# Notebook: substitutions in a minibinder against RNA 2',3'-cyclic phosphodiesterase

The target is a bacterial RNA 2',3'-cyclic phosphodiesterase.

Target sequence: MRLFVALEISREVRENLAALMDELRGRIAQARWLRAENLHVTLKFMGEAGLEKMEGIRAALAGVRTVAPVEMEFRGLGCFPEARRARVLWVDAAAGPELARLAAGIEDALEPLEFGREQREFSSHLTVARFPQGPGDARKLQAALDEYGKRSHGRHTAREFCLYQSELQQGGSKYTRLACWPLNGAGDSA

Starting binder: MEEKFELTEKQMEDLLKKNPNAKPAPKPSSEGYIDYYFQKDGKDHFIEIDPNGKITLIIKPSLN

Computed backbone of the complex, before any changes:
């Protein structure tokens, strides 16, 4: 099974991002847009895991220490690496240090199960599109980046983190939520 | 125009070690992609790891 750990976003934020993507579809023709229902703030991509690891994974994630719900503001519009070479289009999921601490705690919990630690600093972004054939006319992409660079797409307080299965299907990925745990400081019960 | 090469995990690690200025994309993505970018020998290099763990090196002539 391919697995990842993520925070859900609210319906309001999802609808705001769907509206953003709908507005940009006609302006940025080379983009392959994610489906709005697939938008999540991913904390850890775990890759392939055998079914025999599932009980251990659930137990490890249930033990992750949490302090408080994670407050996020979704804002801006960015790309990687830059408009002329863009491969990815995203919005920021701006939060305090509690988000990076949560991601690190998940890394700590999963490392003994042979899910390698991310070596780079955690970055909280939400991908909205990719550019498999490149960005095309970079001026149109740059104009969008300039227009939306300071725009808020709403706020959300995440009160749980979830384990997902990702399945590649014709026409995109299907995500199935397998389990969720609260963000209330009650992670260590065993 | 562009060239694509499938890499092993070791080949990717060696390439990133030789290019320590490689920039990671913001991650994780909701699709599970992992991306790196760097310039070398006047060409743009992209490393793309798909949700299945397939590693692709994409090399393109630099713009300008």
């Amino acid at each position: 099974m391919r697995l990842f750990v993520a925070l859900e976003i609210s319906r309001e934020v999802r609808e705001n991002l769907a509206a953003l993507m709908d507005e940009l579809r006609g302006r940025i023709a080379q983009a392959r847009w994610l489906r709005a229902e697939n938008l999540h703030v991913t904390l850890k991509f775990m890759g392939e895991a055998g079914l025999e690891k599932m009980e251990g994974i659930r137990a490890a994630l249930a033990g992750v220490r949490t302090v408080a719900p994670v407050e996020m503001e979704f804002r801006g519009l960015g790309c990687f690496p830059e408009a002329r070479r863009a491969r990815v289009l995203w919005v920021d999921a701006a939060a305090g240090p509690e988000l990076a601490r949560l991601a690190a705690g998940i890394e700590d919990a999963l490392e003994p199960l042979e899910f390698g630690r991310e070596q780079r600093e955690f970055s909280s972004h939400l991908t909205v599109a990719r550019f498999p054939q490149g960005p095309g006319d970079a001026r149109k992409l740059q104009a969008a980046l300039d227009e939306y660079g300071k725009r808020s797409h709403g706020r959300h307080t995440a009160r749980e983190f979830c384990l997902y299965q990702s399945e590649l299907q014709q026409g995109g990925s299907k995500y199935t939520r397998l389990a969720c745990w609260p963000l209330n400081g009650a992670g260590d019960s065993a | 125009m562009e060239e694509k090469f499938e890499l092993t995990e070791k080949q990717m690690e060696d390439l990133l070690k030789k290019n320590p200025n490689a920039k990671p994309a913001p991650k994780p993505s909701s699709e599970g992609y992992i991306d790196y970018y760097f310039q070398k020998d006047g060409k743009d290099h992209f490393i793309e790891i798909d949700p299945n763990g397939k590693i692709t090196l994409i090399i393109k002539p630099s713009l300008n």

Nothing here is measured in a laboratory: the complexes are modelled, and each effect is called from how well a structure prediction model rates the interface.

## Round 1: P24A

P24A yields a binder that is predicted to grip the target far more firmly than the starting design does, so it becomes the running best. Binder residue 24 sits in the long loop ahead of the binder's second strand. The original proline rests against the target's R120. The alanine that replaces it is smaller and only grazes the target's F80. The local contacts therefore shrink while the prediction improves, and they do not explain the gain.

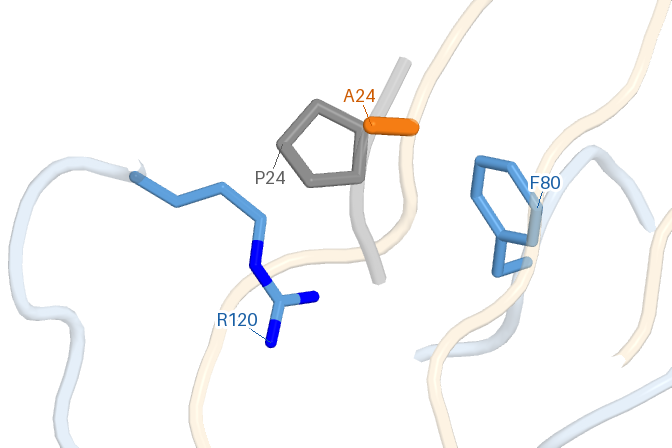
Close-up of P24A near target residues F80 and R120, with the old side chain in gray, the new one in orange and the target in blue. Dashes in these pictures mark polar contacts in a single prediction; the text goes by what most predictions agree on, which may be fewer bonds.

## Round 2: P26L/G32W/Y33Q

For this binder, P26L/G32W/Y33Q is predicted to hinder binding severely, and the running best stays in place. All three positions lie in the same loop. Before the change, P26 nestles against W90 and H125 of the target, G32 just reaches F45, and Y33 lies on R130. Afterwards the model cannot settle on a believable arrangement of the complex, so there are no new contacts to trust. One plausible factor is the loss of the tyrosine ring beside R130, but the three substitutions arrive together and none can be singled out.

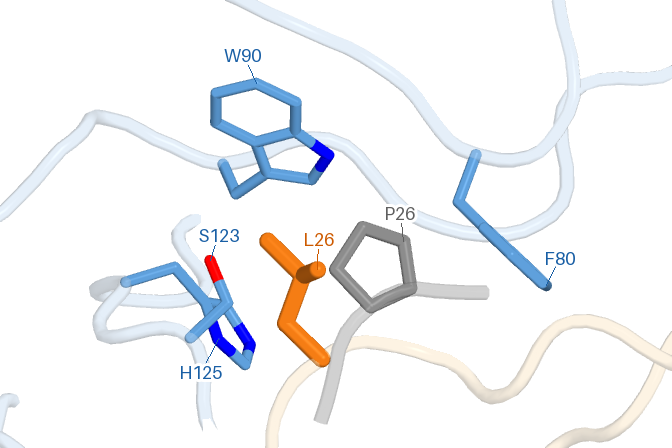
Close-up of P26L, with target residues F80, W90, S123 and H125.

## Round 3: I34M/Y37L

Note on I34M/Y37L: predicted binding goes down, and the running best is kept. Both residues belong to the binder's second strand. I34 has only marginal contact with the target's R120, and the methionine packs against it more fully. Y37 starts out lying over F80, P81 and R85 and hydrogen-bonding to R85. Leucine keeps the contact with F80 and P81 but loses R85 altogether. Elsewhere, binder N52 gains a hydrogen bond to R2, while E31 loses its salt bridge with R32. A likely reason for the drop is that leucine has no polar group to offer R85, though the pair is not separated here.

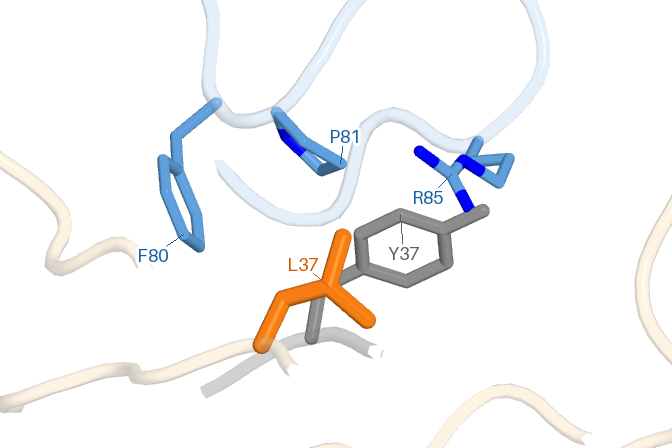
Close-up of Y37L, with target residues F80, P81 and R85.

## Round 4: P26E/D35E/Y36Q

P26E/D35E/Y36Q and its consequence for complex formation with the target: a large predicted loss. The running best is unchanged. P26 is the loop proline set against W90 and H125. D35, on the second strand, touches F80 and forms a salt bridge with R130, and its neighbor Y36 barely reaches F80. With the three replacements, the predicted complex is too uncertain to read contacts from. D35E preserves the negative charge, so lost charge at that position is not an obvious cause. Placing a charged glutamate where proline meets the tryptophan may be costly, but this round cannot isolate it.

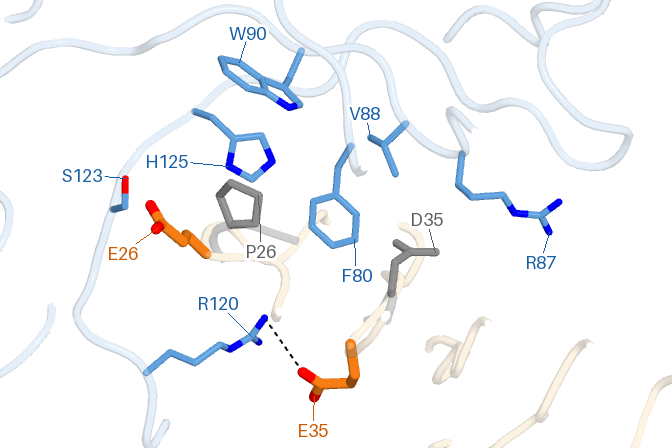
Close-up of P26E and D35E, with target residues F80, R87, V88, W90, R120, S123 and H125.

## Round 5: K60E

The modelled interface of K60E is likely equal to that of the running best, and the substitution is not carried forward. Residue 60 is on the binder's fourth strand, where the lysine places a positive charge close to the target's R87. Glutamate reverses that charge and forms a salt bridge with R87. At the same time, binder E48 gives up its own salt bridge with R87, and P51 trades its backbone hydrogen bond to R2 for packing on F45. The likely reading is that the new charge pair largely replaces an old one, leaving little net benefit.

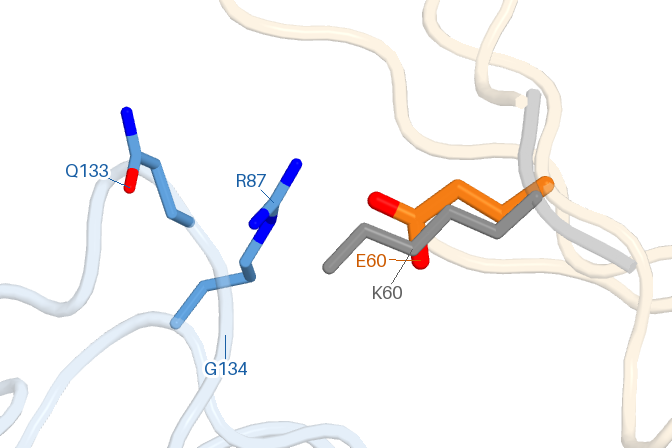
Close-up of K60E, with target residues R87, Q133 and G134.

## Round 6: Y33H

Let's talk about Y33H. It is predicted to hurt binding, and the running best stays as it was. This substitution is made alone, so the effect belongs to position 33, in the loop just before the second strand. The tyrosine lies against the target's R130, whereas the histidine hardly touches it. Histidine is smaller, and it probably covers the arginine less well.

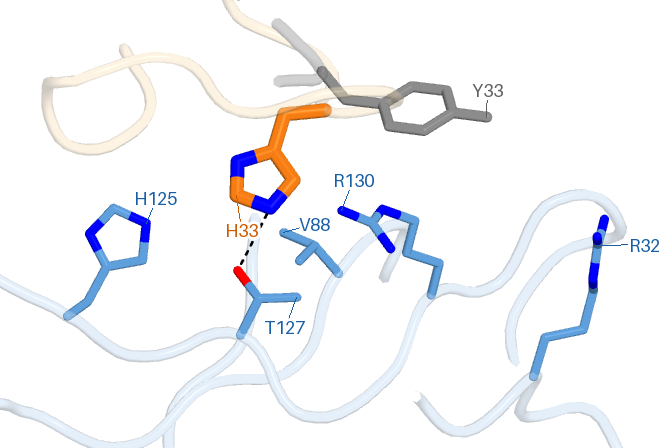
Close-up of Y33H, with target residues R32, V88, H125, T127 and R130.

## Round 7: E31D/D44S

E31D/D44S yields a binder that is predicted to grip the target about as firmly as the running best, which is retained. E31, in the loop, starts with a salt bridge to the target's R32 and packing on L34. The shorter aspartate turns to other partners, packing on T127 and forming a salt bridge with R130. D44, on the third strand, has a salt bridge with R85, which serine replaces with a hydrogen bond. Nearby, binder P28 gains packing on L43, and S30 gains a hydrogen bond to T127. New polar contacts seem to offset the lost ones, though the separate contributions are unknown.

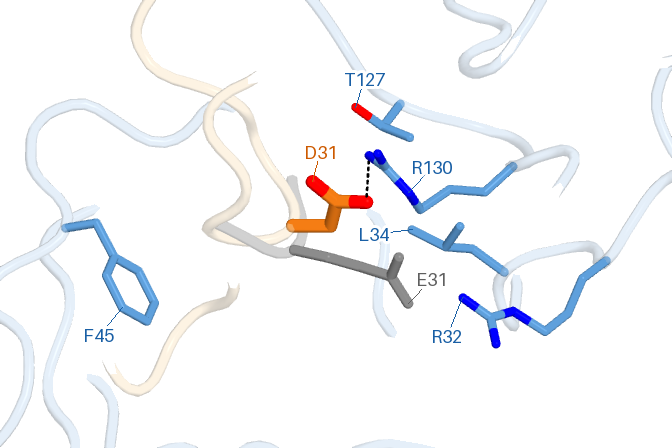
Close-up of E31D, with target residues R32, L34, F45, T127 and R130.

## Round 8: A25E/K27S/E31Q

For this binder, A25E/K27S/E31Q is predicted to hinder binding severely, so the running best remains. All three residues are in the loop. A25 packs on the target's F80 while its backbone hydrogen-bonds to R120. K27 lies along E118 and R120 and pairs backbone to backbone with S123. E31 holds R32 through a salt bridge and rests on L34. The variant yields no dependable placement, so the fate of these contacts is unknown. Exchanging small, nonpolar A25 for a charged residue beside F80 may contribute, but the other two changes could matter as much.

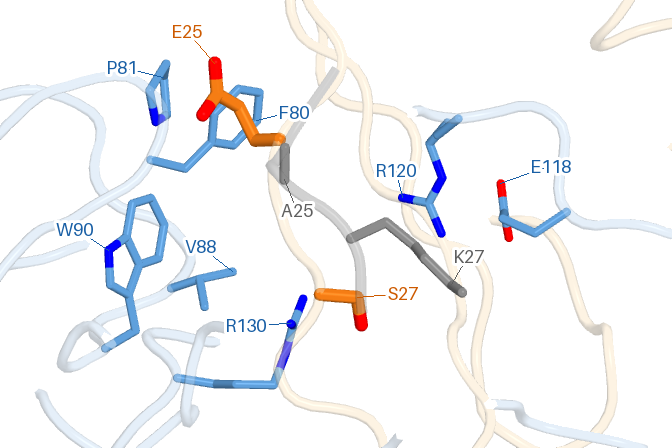
Close-up of K27S and A25E, laid onto the earlier design's pose, with target residues F80, P81, V88, W90, E118, R120 and R130.

## Round 9: K27F/Y33E/D35Y

Note on K27F/Y33E/D35Y: predicted binding stays about where it was, and the running best is kept. F27 retains the neighbors of K27, packing on E118 and R120 and keeping the backbone pairing with S123. E33 replaces the tyrosine's packing on R130 with a salt bridge. Y35 gives up the aspartate's salt bridge with R130 and lies against F80 and R87 instead. Binder E31 moves from R32 and L34 to hydrogen bonds with S173 and Y175, A25 loses its backbone bond to R120, and P28 gains packing on L43. One possible reason for the balance is that a negative charge still faces R130, now from position 33 rather than 35.

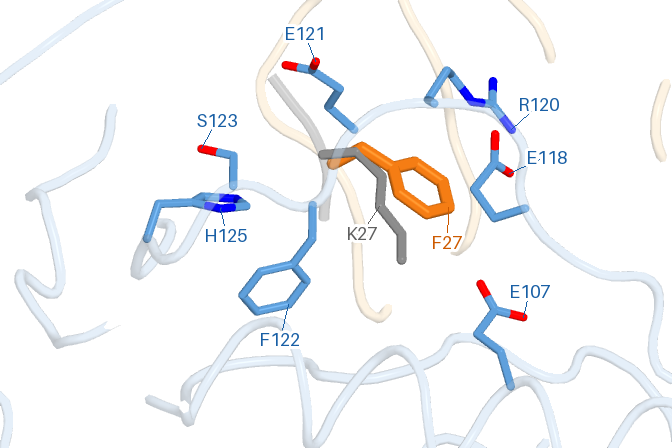
Close-up of K27F, with target residues E107, E118, R120, E121, F122, S123 and H125.

## Round 10: E31K/Y33Q/D35W

E31K/Y33Q/D35W and its consequence for complex formation with the target: a predicted loss. The running best is unchanged. K31 no longer pairs with R32 or packs on L34; it hydrogen-bonds to Y175, and its backbone bonds to R130. Q33 leaves R130 and just brushes V88. W35 packs on R120, where D35 had touched F80 and paired with R130. Farther along, binder E48 loses its salt bridges with R87 and R130, and P51 loses its backbone bond to R2. The loss of negative charge facing the target's arginines is a reasonable explanation, shared among the changes.

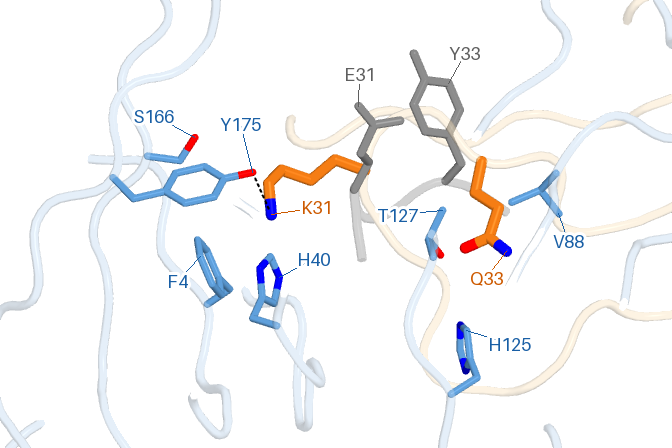
Close-up of E31K and Y33Q, with target residues F4, H40, V88, H125, T127, S166 and Y175.

## Round 11: L63K

The modelled interface of L63K is likely worse than that of the running best, which stays in place. Residue 63 lies in the binder's C-terminal loop. The leucine packs on the target's R84 and R85, while the lysine makes only faint contact with R84 and G136. Two distant contacts also disappear: K27 with R120, and P28 with T42. Because this is a single substitution, the drop can be assigned to it. The probable cause is that lysine brings a positive charge toward two arginines.

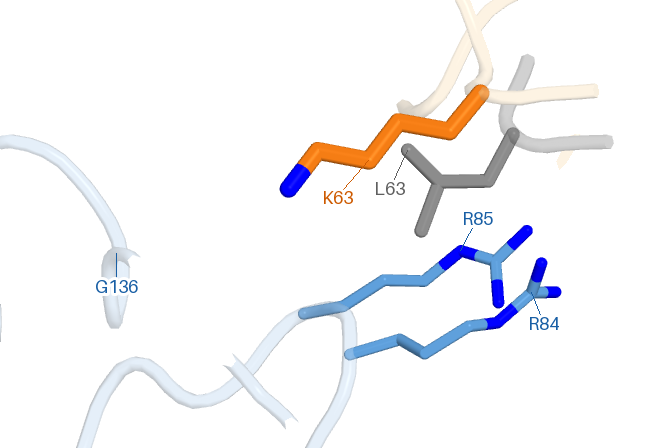
Close-up of L63K, with target residues R84, R85 and G136.

## Round 12: K27G/I34T

Let's talk about K27G/I34T. It is predicted to help binding greatly, and it becomes the running best. At position 27, glycine has no side chain to pack on E118 and R120, but the backbone pairing with S123 survives. At 34, threonine touches R120 as lightly as isoleucine did. Around them, the backbone of binder P26 gains a hydrogen bond to R120, P28 packs on L43, and S30 bonds to T127. P51 loses its backbone bond to R2, and K60 is no longer crowded against R87. The richer loop contacts may underlie the gain, but the two substitutions are never tested apart.

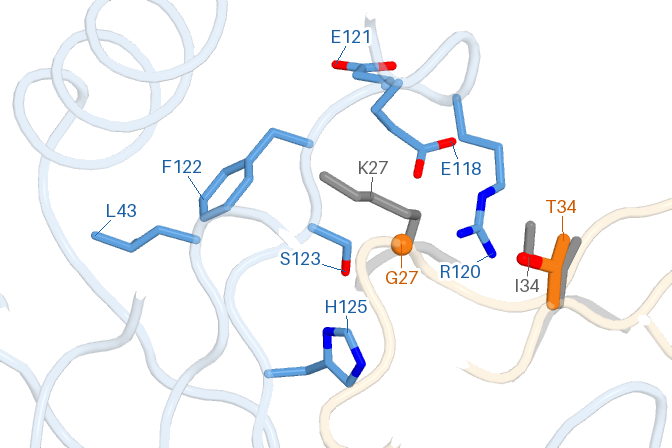
Close-up of K27G and I34T, with target residues L43, E118, R120, E121, F122, S123 and H125.

## Round 13: A24Y/E48P

A24Y/E48P yields a binder that is predicted to grip the target less firmly than the running best, so neither change is kept. Y24 does well locally: it packs on R120, as A24 now does, and adds a hydrogen bond to the backbone of E121. E48, on the third strand, begins with salt bridges to R87 and R130, and P48 merely skims R87. Binder S30 exchanges its bond with T127 for one with Y175 and packs on F4 and T42, while P51 no longer packs on R2. The lost negative charge at 48 is a likely culprit, though the pair stays unresolved.

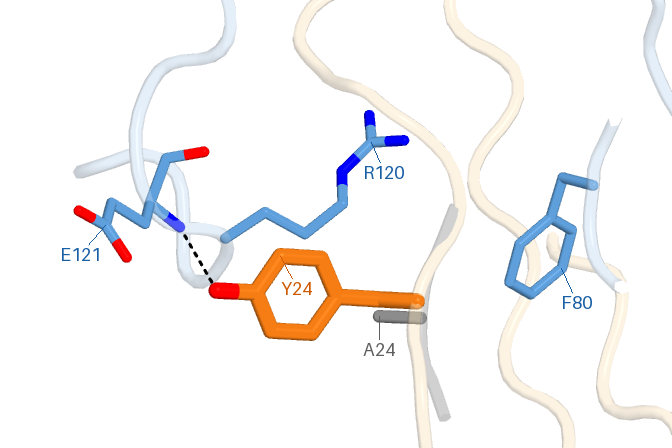
Close-up of A24Y, with target residues F80, R120 and E121.

## Round 14: E31H/I58D/S62Y

For this binder, E31H/I58D/S62Y is predicted to help binding, and all three substitutions enter the running best. H31 gives up the salt bridge with R32 but settles among L34, N38, H40, T127 and Y175, with a hydrogen bond to Y175. D58, on the fourth strand, forms a salt bridge with R87, which I58 hardly touched. Y62, in the C-terminal loop, packs on R85, where the serine had hydrogen-bonded. There are costs: binder D35 and E48 release their salt bridges with R87, and P26 loses its backbone bond to R120. The broader contact at 31 and the new charge pair at 58 plausibly outweigh these, without showing which matters most.

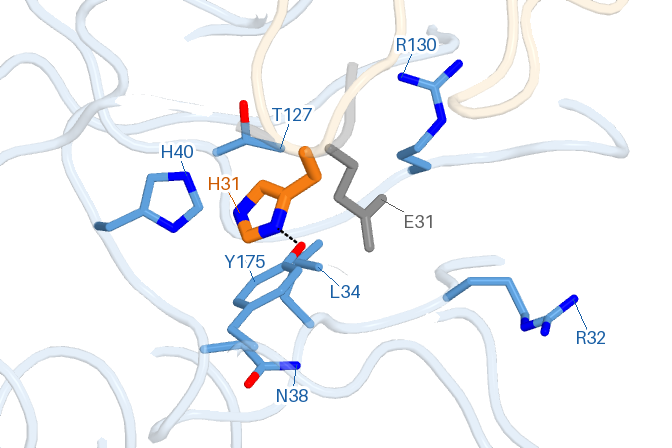
Close-up of E31H, with target residues R32, L34, N38, H40, T127, R130 and Y175.

## Round 15: D35R

Note on D35R: predicted binding goes down sharply, and the running best is retained. The second-strand aspartate packs on F80 and V88 and forms a salt bridge with R130. With arginine there, the model finds no trustworthy arrangement of the two proteins. The change is made alone, so the loss is tied to this position. The likely reason is charge: an attraction to R130 becomes a repulsion.

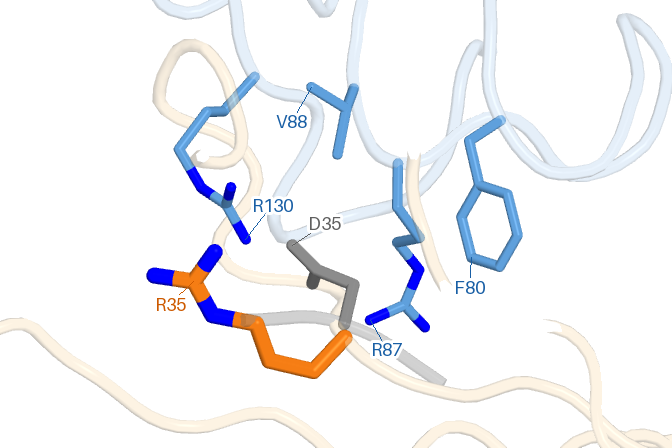
Close-up of D35R, laid onto the earlier design's pose, with target residues F80, R87, V88 and R130.

## Round 16: P26K/P51S

P26K/P51S and its consequence for complex formation with the target: a large predicted loss, leaving the running best as it was. On paper, K26 gains contacts. It stays against W90 and H125, reaches S123 with a hydrogen bond, and forms a salt bridge with D92. S51, however, only grazes R2, F45 and G47, where P51 had packed on R2 and bonded to it through its backbone. Binder S29 and S30 also lose their hydrogen bonds to R120 and T127, and H31 moves off N38. These scattered losses may outweigh the lysine's gains, but the contacts do not fully account for so large a fall.

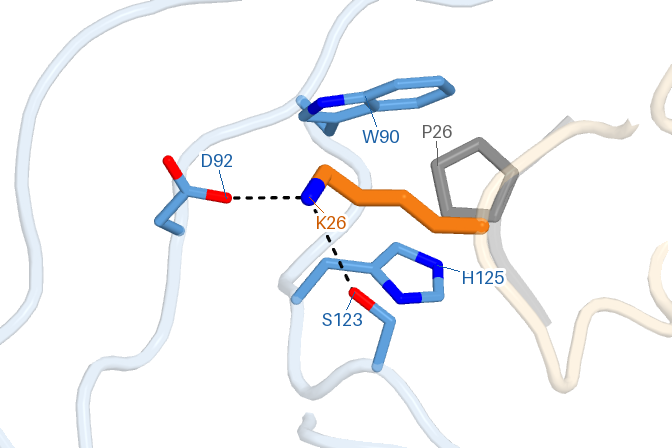
Close-up of P26K, with target residues W90, D92, S123 and H125.

## Round 17: P26L/D44E

The modelled interface of P26L/D44E is likely far worse than that of the running best, which is kept. E44 preserves both the packing and the salt bridge that D44 makes with R85. L26, by contrast, leaves W90 and H125 and packs on E118 and R120, and the whole binder shifts on the target. The backbone bond from A25 to R120, the bond from S29 to R120 and the packing of P28 on L43 all go. Since the contacts at 44 survive, suspicion falls on P26L, though the pair is not split.

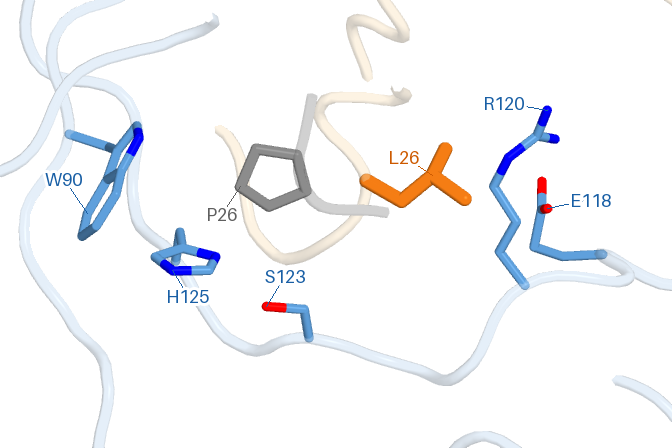
Close-up of P26L, with target residues W90, E118, R120, S123 and H125.

## The overall best

The overall best is the design from round 14, which carries P24A, K27G, E31H, I34T, I58D and S62Y. It is predicted to bind far better than the starting design.

Final binder: MEEKFELTEKQMEDLLKKNPNAKAAPGPSSHGYTDYYFQKDGKDHFIEIDPNGKITLDIKPYLN

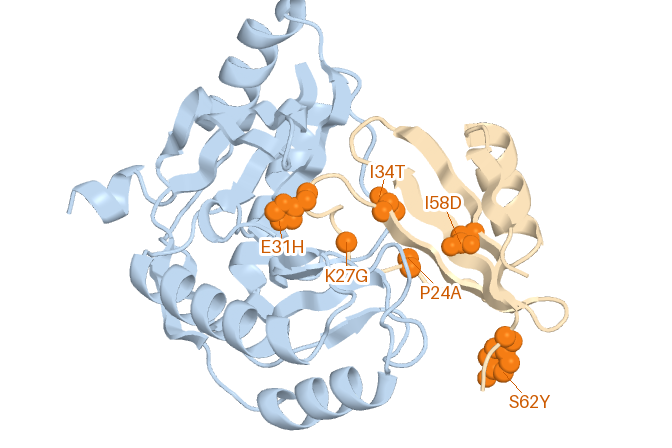
The whole final complex, with the target in pale blue, the binder in pale orange and the side chains that differ from the start as orange spheres.

## What this target wants from a binder

The predictions favor a snug loop at binder positions 24 to 33, followed by strands that present negative charge to the target's arginines.

In the loop, position 26 favors proline against W90 and H125. Leucine, glutamate and lysine all appear there only in variants with large predicted losses, always alongside other changes. Position 24 favors small alanine over proline, while tyrosine is tried only in a weaker pair. At 27, the backbone pairing with S123 seems to matter more than the side chain: glycine belongs to a greatly improved pair and phenylalanine to a neutral trio, although serine appears in a failing one. Position 31 does well with histidine, which reaches L34 and Y175. Position 33 favors tyrosine on R130; histidine alone is worse, while glutamate is tolerated in a neutral trio.

On the strands, aspartate at 35 suits R130, and arginine there is strongly disfavored. Tyrosine passes in one neutral combination, so the acid is preferred rather than proven essential. Acidic residues at 44, 48 and 58 face R85, R130 and R87, though serine at 44 is tolerated in a neutral pair. Tyrosine at 37 covers F80, P81 and R85, and leucine at 63 sits better by R84 and R85 than lysine does.

What to avoid, then, is new positive charge facing these arginines and any casual replacement of P26. One more caution comes from K60E and P26K: a new salt bridge does not guarantee a better prediction when contacts elsewhere give way.